# Side-chain replacements in a minibinder against a phage tail protein

The target was a phage tail protein.

Target sequence: MFNLDNTLAKIVSCTNVSEKHGAERKPAITIGMSVVVGGDVLGEFDPALRAMLYRKPQPKPGELPMEHDGLTELRFPFMCNLAWDRKYEGYLLRFHIGATGTEDVLLAECGLKDIRFTTQEGGSVGVHFKITAHPKDEADHGKIATRLQQEIGITLTAPDNYVDPDLFGGDHTDVDDEDRDPFAGSDLAREAQ

Starting binder sequence: DEHMLANLRIPKDPTARDKLRNFVNHFLSFPDLVKGIIVYDLSDDDPKVPYYDYLVVATLRDQ

The two are predicted to dock like this:
Amino acid sequence: MFNLDNTLAKIVSCTNVSEKHGAERKPAITIGMSVVVGGDVLGEFDPALRAMLYRKPQPKPGELPMEHDGLTELRFPFMCNLAWDRKYEGYLLRFHIGATGTEDVLLAECGLKDIRFTTQEGGSVGVHFKITAHPKDEADHGKIATRLQQEIGITLTAPDNYVDPDLFGGDHTDVDDEDRDPFAGSDLAREAQ
Amino acid sequence: DEHMLANLRIPKDPTARDKLRNFVNHFLSFPDLVKGIIVYDLSDDDPKVPYYDYLVVATLRDQ
Repeated sequence: MFNLDNTLAKIVSCTNVSEKHGAERKPAITIGMSVVVGGDVLGEFDPALRAMLYRKPQPKPGELPMEHDGLTELRFPFMCNLAWDRKYEGYLLRFHIGATGTEDVLLAECGLKDIRFTTQEGGSVGVHFKITAHPKDEADHGKIATRLQQEIGITLTAPDNYVDPDLFGGDHTDVDDEDRDPFAGSDLAREAQ
Repeated sequence: DEHMLANLRIPKDPTARDKLRNFVNHFLSFPDLVKGIIVYDLSDDDPKVPYYDYLVVATLRDQ
């Protein structure tokens, strides 16, 4: 399934919504994002999709034979976009904020929708999508909203790519996970001396 | 109701018919992915639609 690992994304929109949940209204946001990634990502949506949109460049008479070139030439440069109207649920979205990871925003049980592809010469693809999410507080919401029209690293994890089945339903406290963090260093132990 | 749509606007050009043929033949070579193709032929329209010879909508199968 489609996933992104520490990929630079542009936040294109951030819209507040109010969801009705029984008798209560629950705050939510819809985050529009865009990434440019290698065209092999298209295979995560359908195995035939990349070959439908891209081809191998053919050497012209008098040109040297190229080594193994992937699917890098657009078949249809005049194509505007491709709308992918399938919706997905259960995504995990992390915004990488700061150098240490302690300020990261983690959003569980995200919806992924309004997916569109824009093909690019050279074999890259623009992937544009919307995430429906429920930030835990206004601080997390503010970290996202203040980065509108800016680029930020994200990790987007599909539900089928989980190694740990607790990630969706877990209310894990992560207070004791710092021992192996290569960035944090373990100097936070303040002993009651 | 899921609609997976590729939208193409083939510009007015002496090669526009060849571009259309290449697109249609190529997309139809993927019968498990392509549901259908609709072509709007604007090549004989008056100057009110001067930018495109063809508007093409390919619908993909929901798998």

All structures and binding outcomes described here were computed, not measured.

## Step 1: Q to S at position 63

If Q gave way to S at binder position 63, the prediction was that the parent, here the starting design, would be outperformed. Both loop residues only grazed target R86. Elsewhere, binder F23 gained contact with target M79, but the contacts offered no clear explanation. S63 was carried forward.

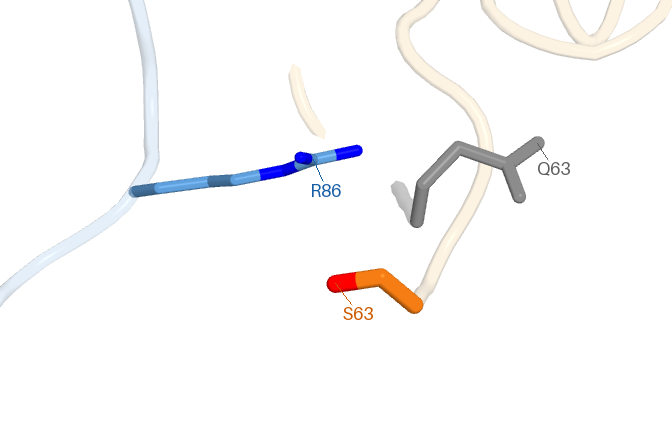
Q to S at position 63 beside target R86, with the old side chain gray, the new one orange and the target blue. The close-ups each come from a single predicted structure, whose polar contacts are dashed; a bond that most other predictions lack is treated as absent in the text.

## Step 2: F to M at position 30

The binder with F to M at position 30 was predicted to underperform the parent by a wide margin. Its loop residue F30 had rested against A48 and M52 in a target helix, and the variant could not be placed reliably. A flexible methionine probably covered this nonpolar surface less well than a flat ring. F30 stayed.

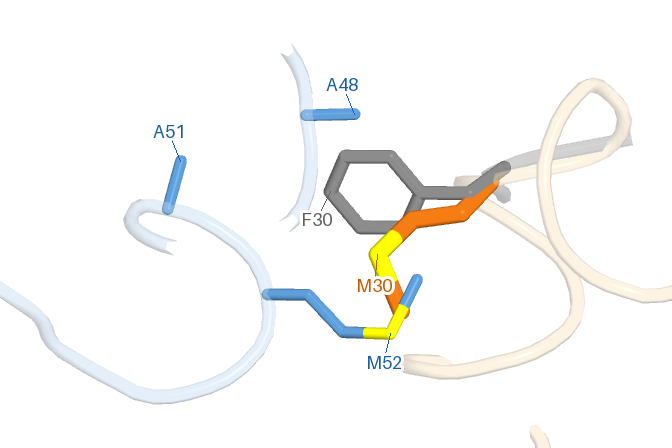
F to M at position 30, overlaid on the parent's pose, with target A48, A51 and M52.

## Step 3: V to T at position 34

Carrying V to T at position 34, the binder was impaired in predicted binding relative to the parent. The loop valine had only brushed target M52, yet the variant's pose was uncertain. Threonine puts a hydroxyl in place of a methyl, but so marginal a contact did not explain the loss. V34 was retained.

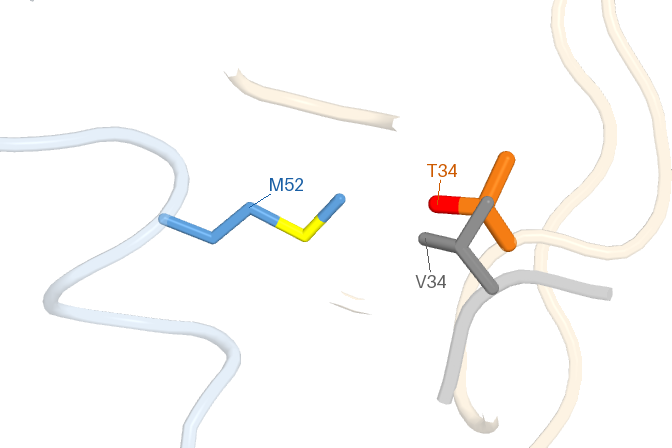
V to T at position 34, near target M52.

## Step 4: H to T at position 3

On H to T at position 3, computed binding went down. In the binder's first strand, H3 had lain against target D85 and hydrogen-bonded to its backbone and side chain. The variant had no dependable pose, suggesting that this particular parent relied on the histidine to seat the strand. The replacement was dropped.

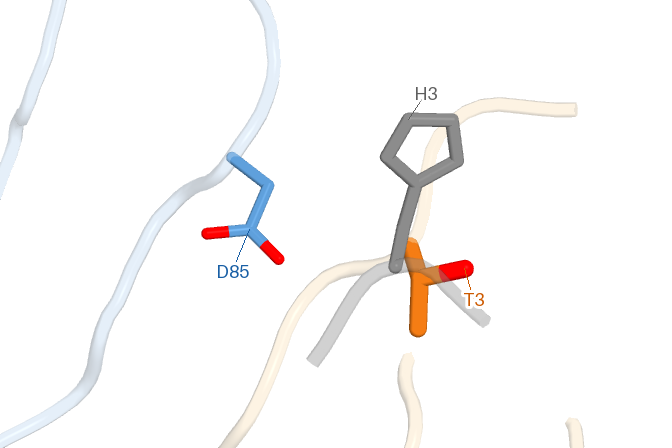
H to T at position 3, beside target D85.

## Step 5: F to M at position 23

If F became M at position 23, the parent was expected to be much the better binder. From the binder's first helix, F23 had pressed against target F76 and M79, whereas the variant yielded no convincing complex. Hydrophobicity alone seemed insufficient, perhaps because a rigid ring fitted better against target F76. F23 was kept.

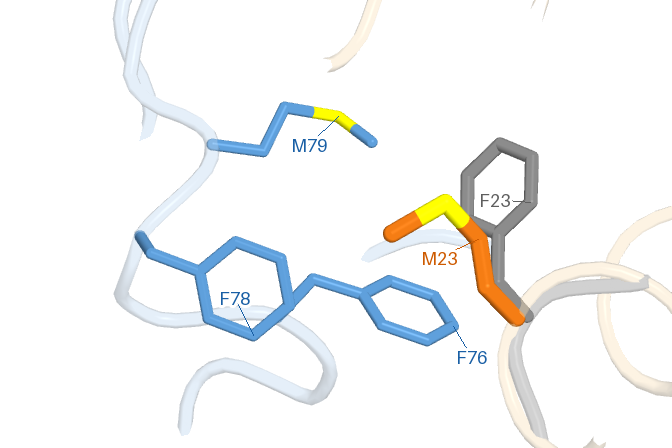
F to M at position 23, overlaid on the parent's pose, with target F76, F78 and M79.

## Step 6: H to Y at position 26

The binder with H to Y at position 26 underperformed the parent in the prediction. Its helix residue H26 had touched target M52, R75 and F76, hydrogen-bonding to R75 and the M52 backbone. The variant's placement was unresolved, and the larger ring may have crowded this site. The parent was unchanged.

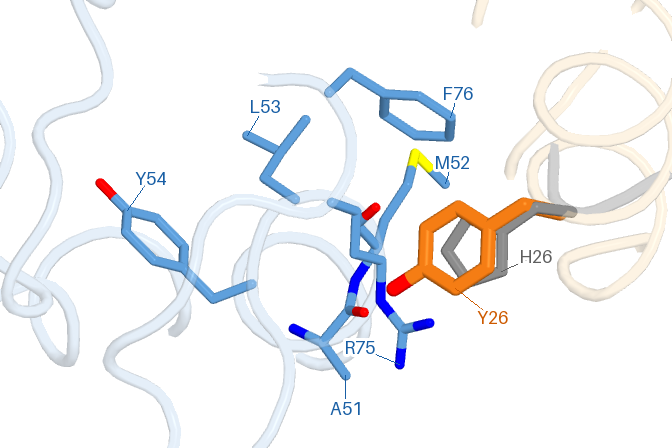
H to Y at position 26, overlaid on the parent's pose, with target residues including M52, R75 and F76.

## Step 7: L to E at position 33

Carrying L to E at position 33, the binder was severely impaired in modelled binding relative to the parent. Its loop residue L33 had nestled against target D46, M52 and W84. No trustworthy pose emerged with glutamate, which plausibly put charge on a nonpolar patch while repelling target D46. L33 remained.

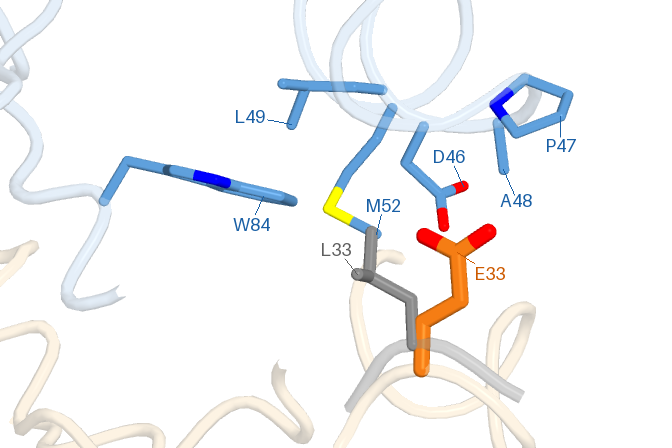
L to E at position 33, overlaid on the parent's pose, with target residues including D46, M52 and W84.

## Step 8: H to D at position 26

On H to D at position 26, predicted binding went up. Aspartate kept the contact with target F76 but gave up the histidine's packing and hydrogen bonds with target M52 and R75, which were evidently dispensable.

The pose also shifted. Binder E2 gained packing and a salt bridge with target R86, and binder H3 now bonded to the target D85 backbone through its own backbone instead of its side chain. Binder L5 and F23 lost contact with target W84 and M79, respectively. The smaller residue may have let the binder settle into better strand pairing. D26 was carried forward.

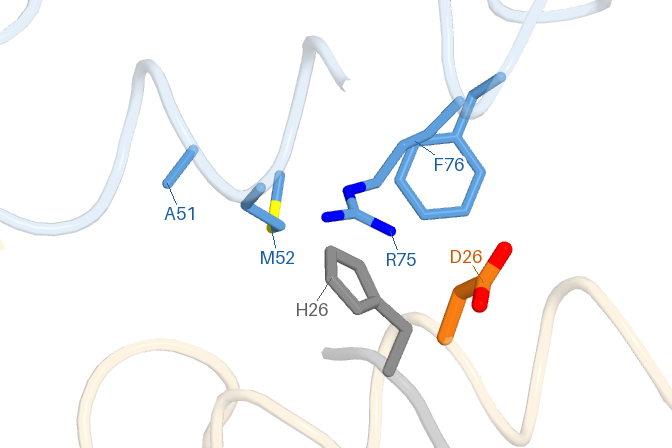
H to D at position 26, with target A51, M52, R75 and F76.

## Step 9: R to Q at position 61

If R gave way to Q at position 61, the parent was predicted to remain the better binder. The loop arginine had skimmed target D46, while glutamine made no lasting contact, although binder L8 picked up target F78. Losing a positive charge near an acidic residue may have mattered, but the evidence was thin. R61 stayed.

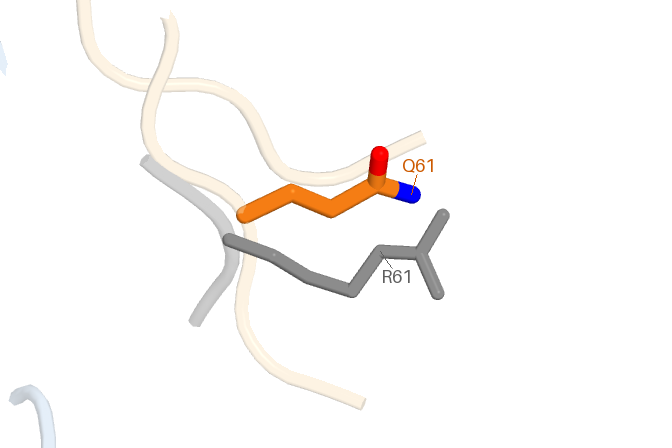
R to Q at position 61, with no target residue near enough to draw.

## Step 10: L to R at position 5

The binder with L to R at position 5 was predicted to outbind the parent by a large margin. Arginine preserved the strand's backbone hydrogen bond with target A83, and added packing against that residue and a salt bridge to target D85.

As the pose moved, binder M4 left target L49, A83 and F117 for M52, binder N7 gained a hydrogen bond to target N81, and binder L8 met target F78. The benefit may have come from a longer reach across the target's strand and the accompanying repacking, and not necessarily from charge. R5 joined the parent.

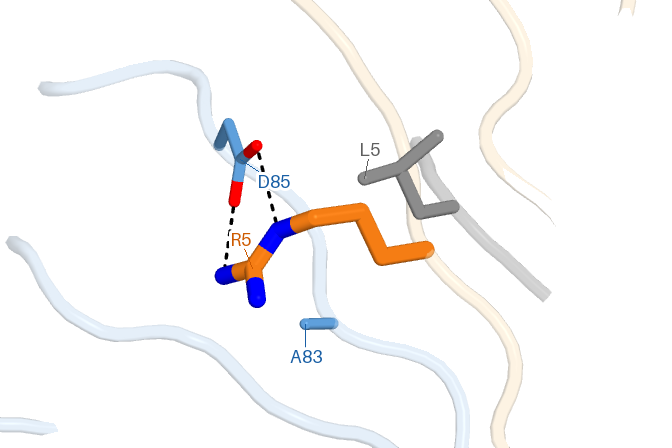
L to R at position 5, with target A83 and D85.

## Step 11: L to A at position 8

Carrying L to A at position 8, the binder fell far below the parent in computed binding. Its strand residue L8 had leaned on target F78 and M79, and the variant could not be positioned with confidence. Alanine was probably too short to cover this hydrophobic loop. L8 was retained.

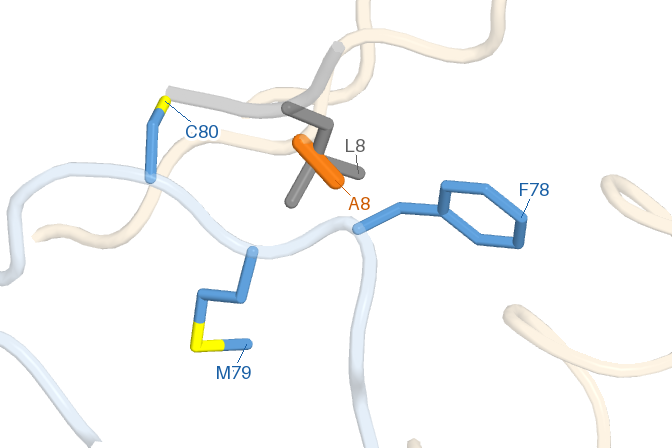
L to A at position 8, with target F78, M79 and C80.

## Step 12: L to K at position 8

On L to K at position 8, predicted binding went down sharply. Again, no reliable arrangement replaced the leucine's packing against target F78 and M79. Lysine has length but ends in a charge, so together with alanine it suggested a need for nonpolar bulk. The parent kept L8.

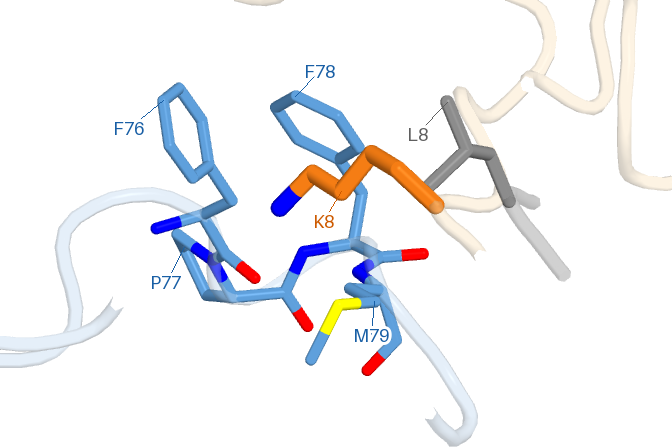
L to K at position 8, overlaid on the parent's pose, with target F76, P77, F78 and M79.

## Step 13: H to T at position 3

If H became T at position 3 in the current parent, that parent was expected to be matched. Threonine preserved the backbone pairing with target D85 and added a hydrogen bond to its side chain. The same replacement had lowered predicted binding in step 4, but since step 8 this position had bonded through its backbone, which probably made its side chain less important. H3 stayed.

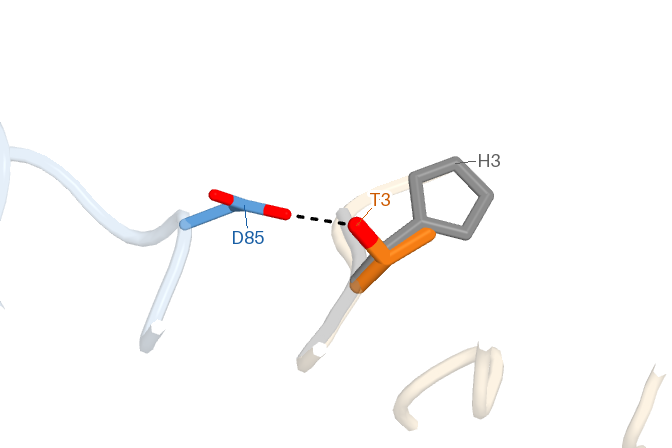
H to T at position 3, with target D85.

## Step 14: R to F at position 5

The binder with R to F at position 5 roughly matched the parent in predicted binding. Phenylalanine kept the backbone hydrogen bond and packing with target A83, and lay against target D85 in place of the salt bridge. Reaching these residues, which leucine had not done with its side chain, thus appeared to matter more than charge. R5 was kept.

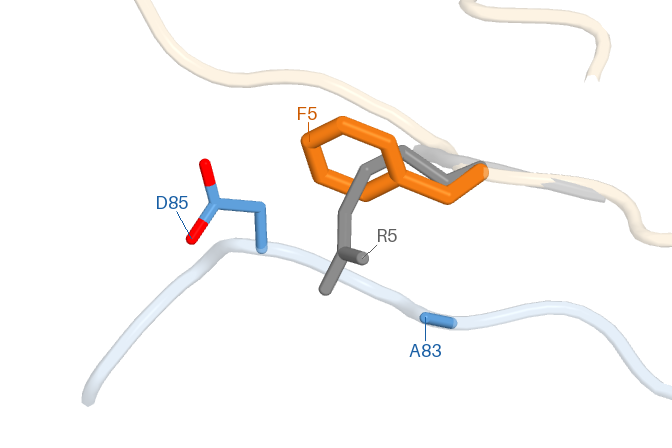
R to F at position 5, with target A83 and D85.

## Step 15: L to R at position 33

Carrying L to R at position 33, the binder was weaker than the parent in modelled binding. Arginine formed a salt bridge with target D46 but lost the leucine's contacts with target M52 and W84. Elsewhere, binder H3 gained packing against target D85 and binder D26 a salt bridge to target R75, while binder F27 lost target L53, and binder L60 and R61 lost target R86. The new charge pairs apparently could not repay the lost packing. L33 remained.

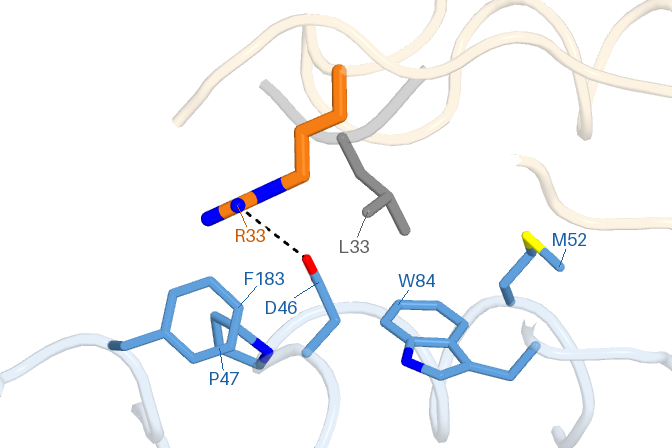
L to R at position 33, with target residues including D46, M52 and W84.

## Step 16: F to Y at position 30

On F to Y at position 30, computed binding stayed about level. Tyrosine still covered target A48 and M52, though it lost the parent's contact with target A51. Set beside methionine in step 2, this suggested that the aromatic ring mattered and an added hydroxyl was tolerated. F30 was retained.

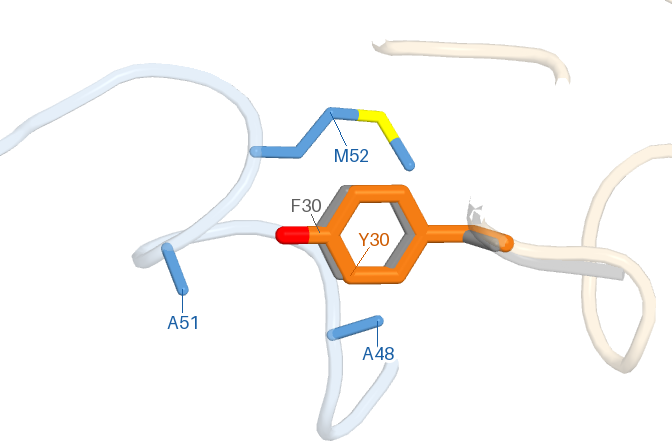
F to Y at position 30, with target A48, A51 and M52.

## The final design and what the predictions favored

The best design came from step 10 and combined Q to S at position 63, H to D at position 26 and L to R at position 5. It was predicted to bind far better than the start, with a confidently modelled interface.

Final binder sequence: DEHMRANLRIPKDPTARDKLRNFVNDFLSFPDLVKGIIVYDLSDDDPKVPYYDYLVVATLRDS

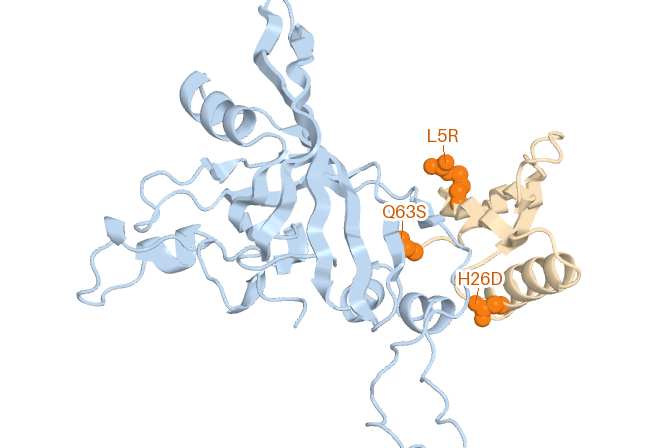
The final complex, with the target pale blue, the binder pale orange and the side chains that differ from the start as orange spheres.

The predictions favored a binder strand paired, backbone to backbone, along target F78 to D85. On that strand, position 5 did best with a large side chain, R or F, reaching target A83 and D85, and position 8 with leucine against target F78 and M79. Binder position 3 accepted threonine only in the later parent, where its backbone was paired.

Beside the strand, they favored hydrophobic cover: phenylalanine at binder position 23 against target F76, F78 and M79, an aromatic ring at position 30 over target A48 and M52, and leucine at position 33 against target M52 and W84. At binder position 26, the small aspartate was preferred to either ring tried.

The predictions argued against methionine at binder positions 23 and 30, a short or charged side chain at 8, and either charge at 33, even with a salt bridge in return. They also favored keeping binder V34 and R61, although both had looked peripheral when replaced.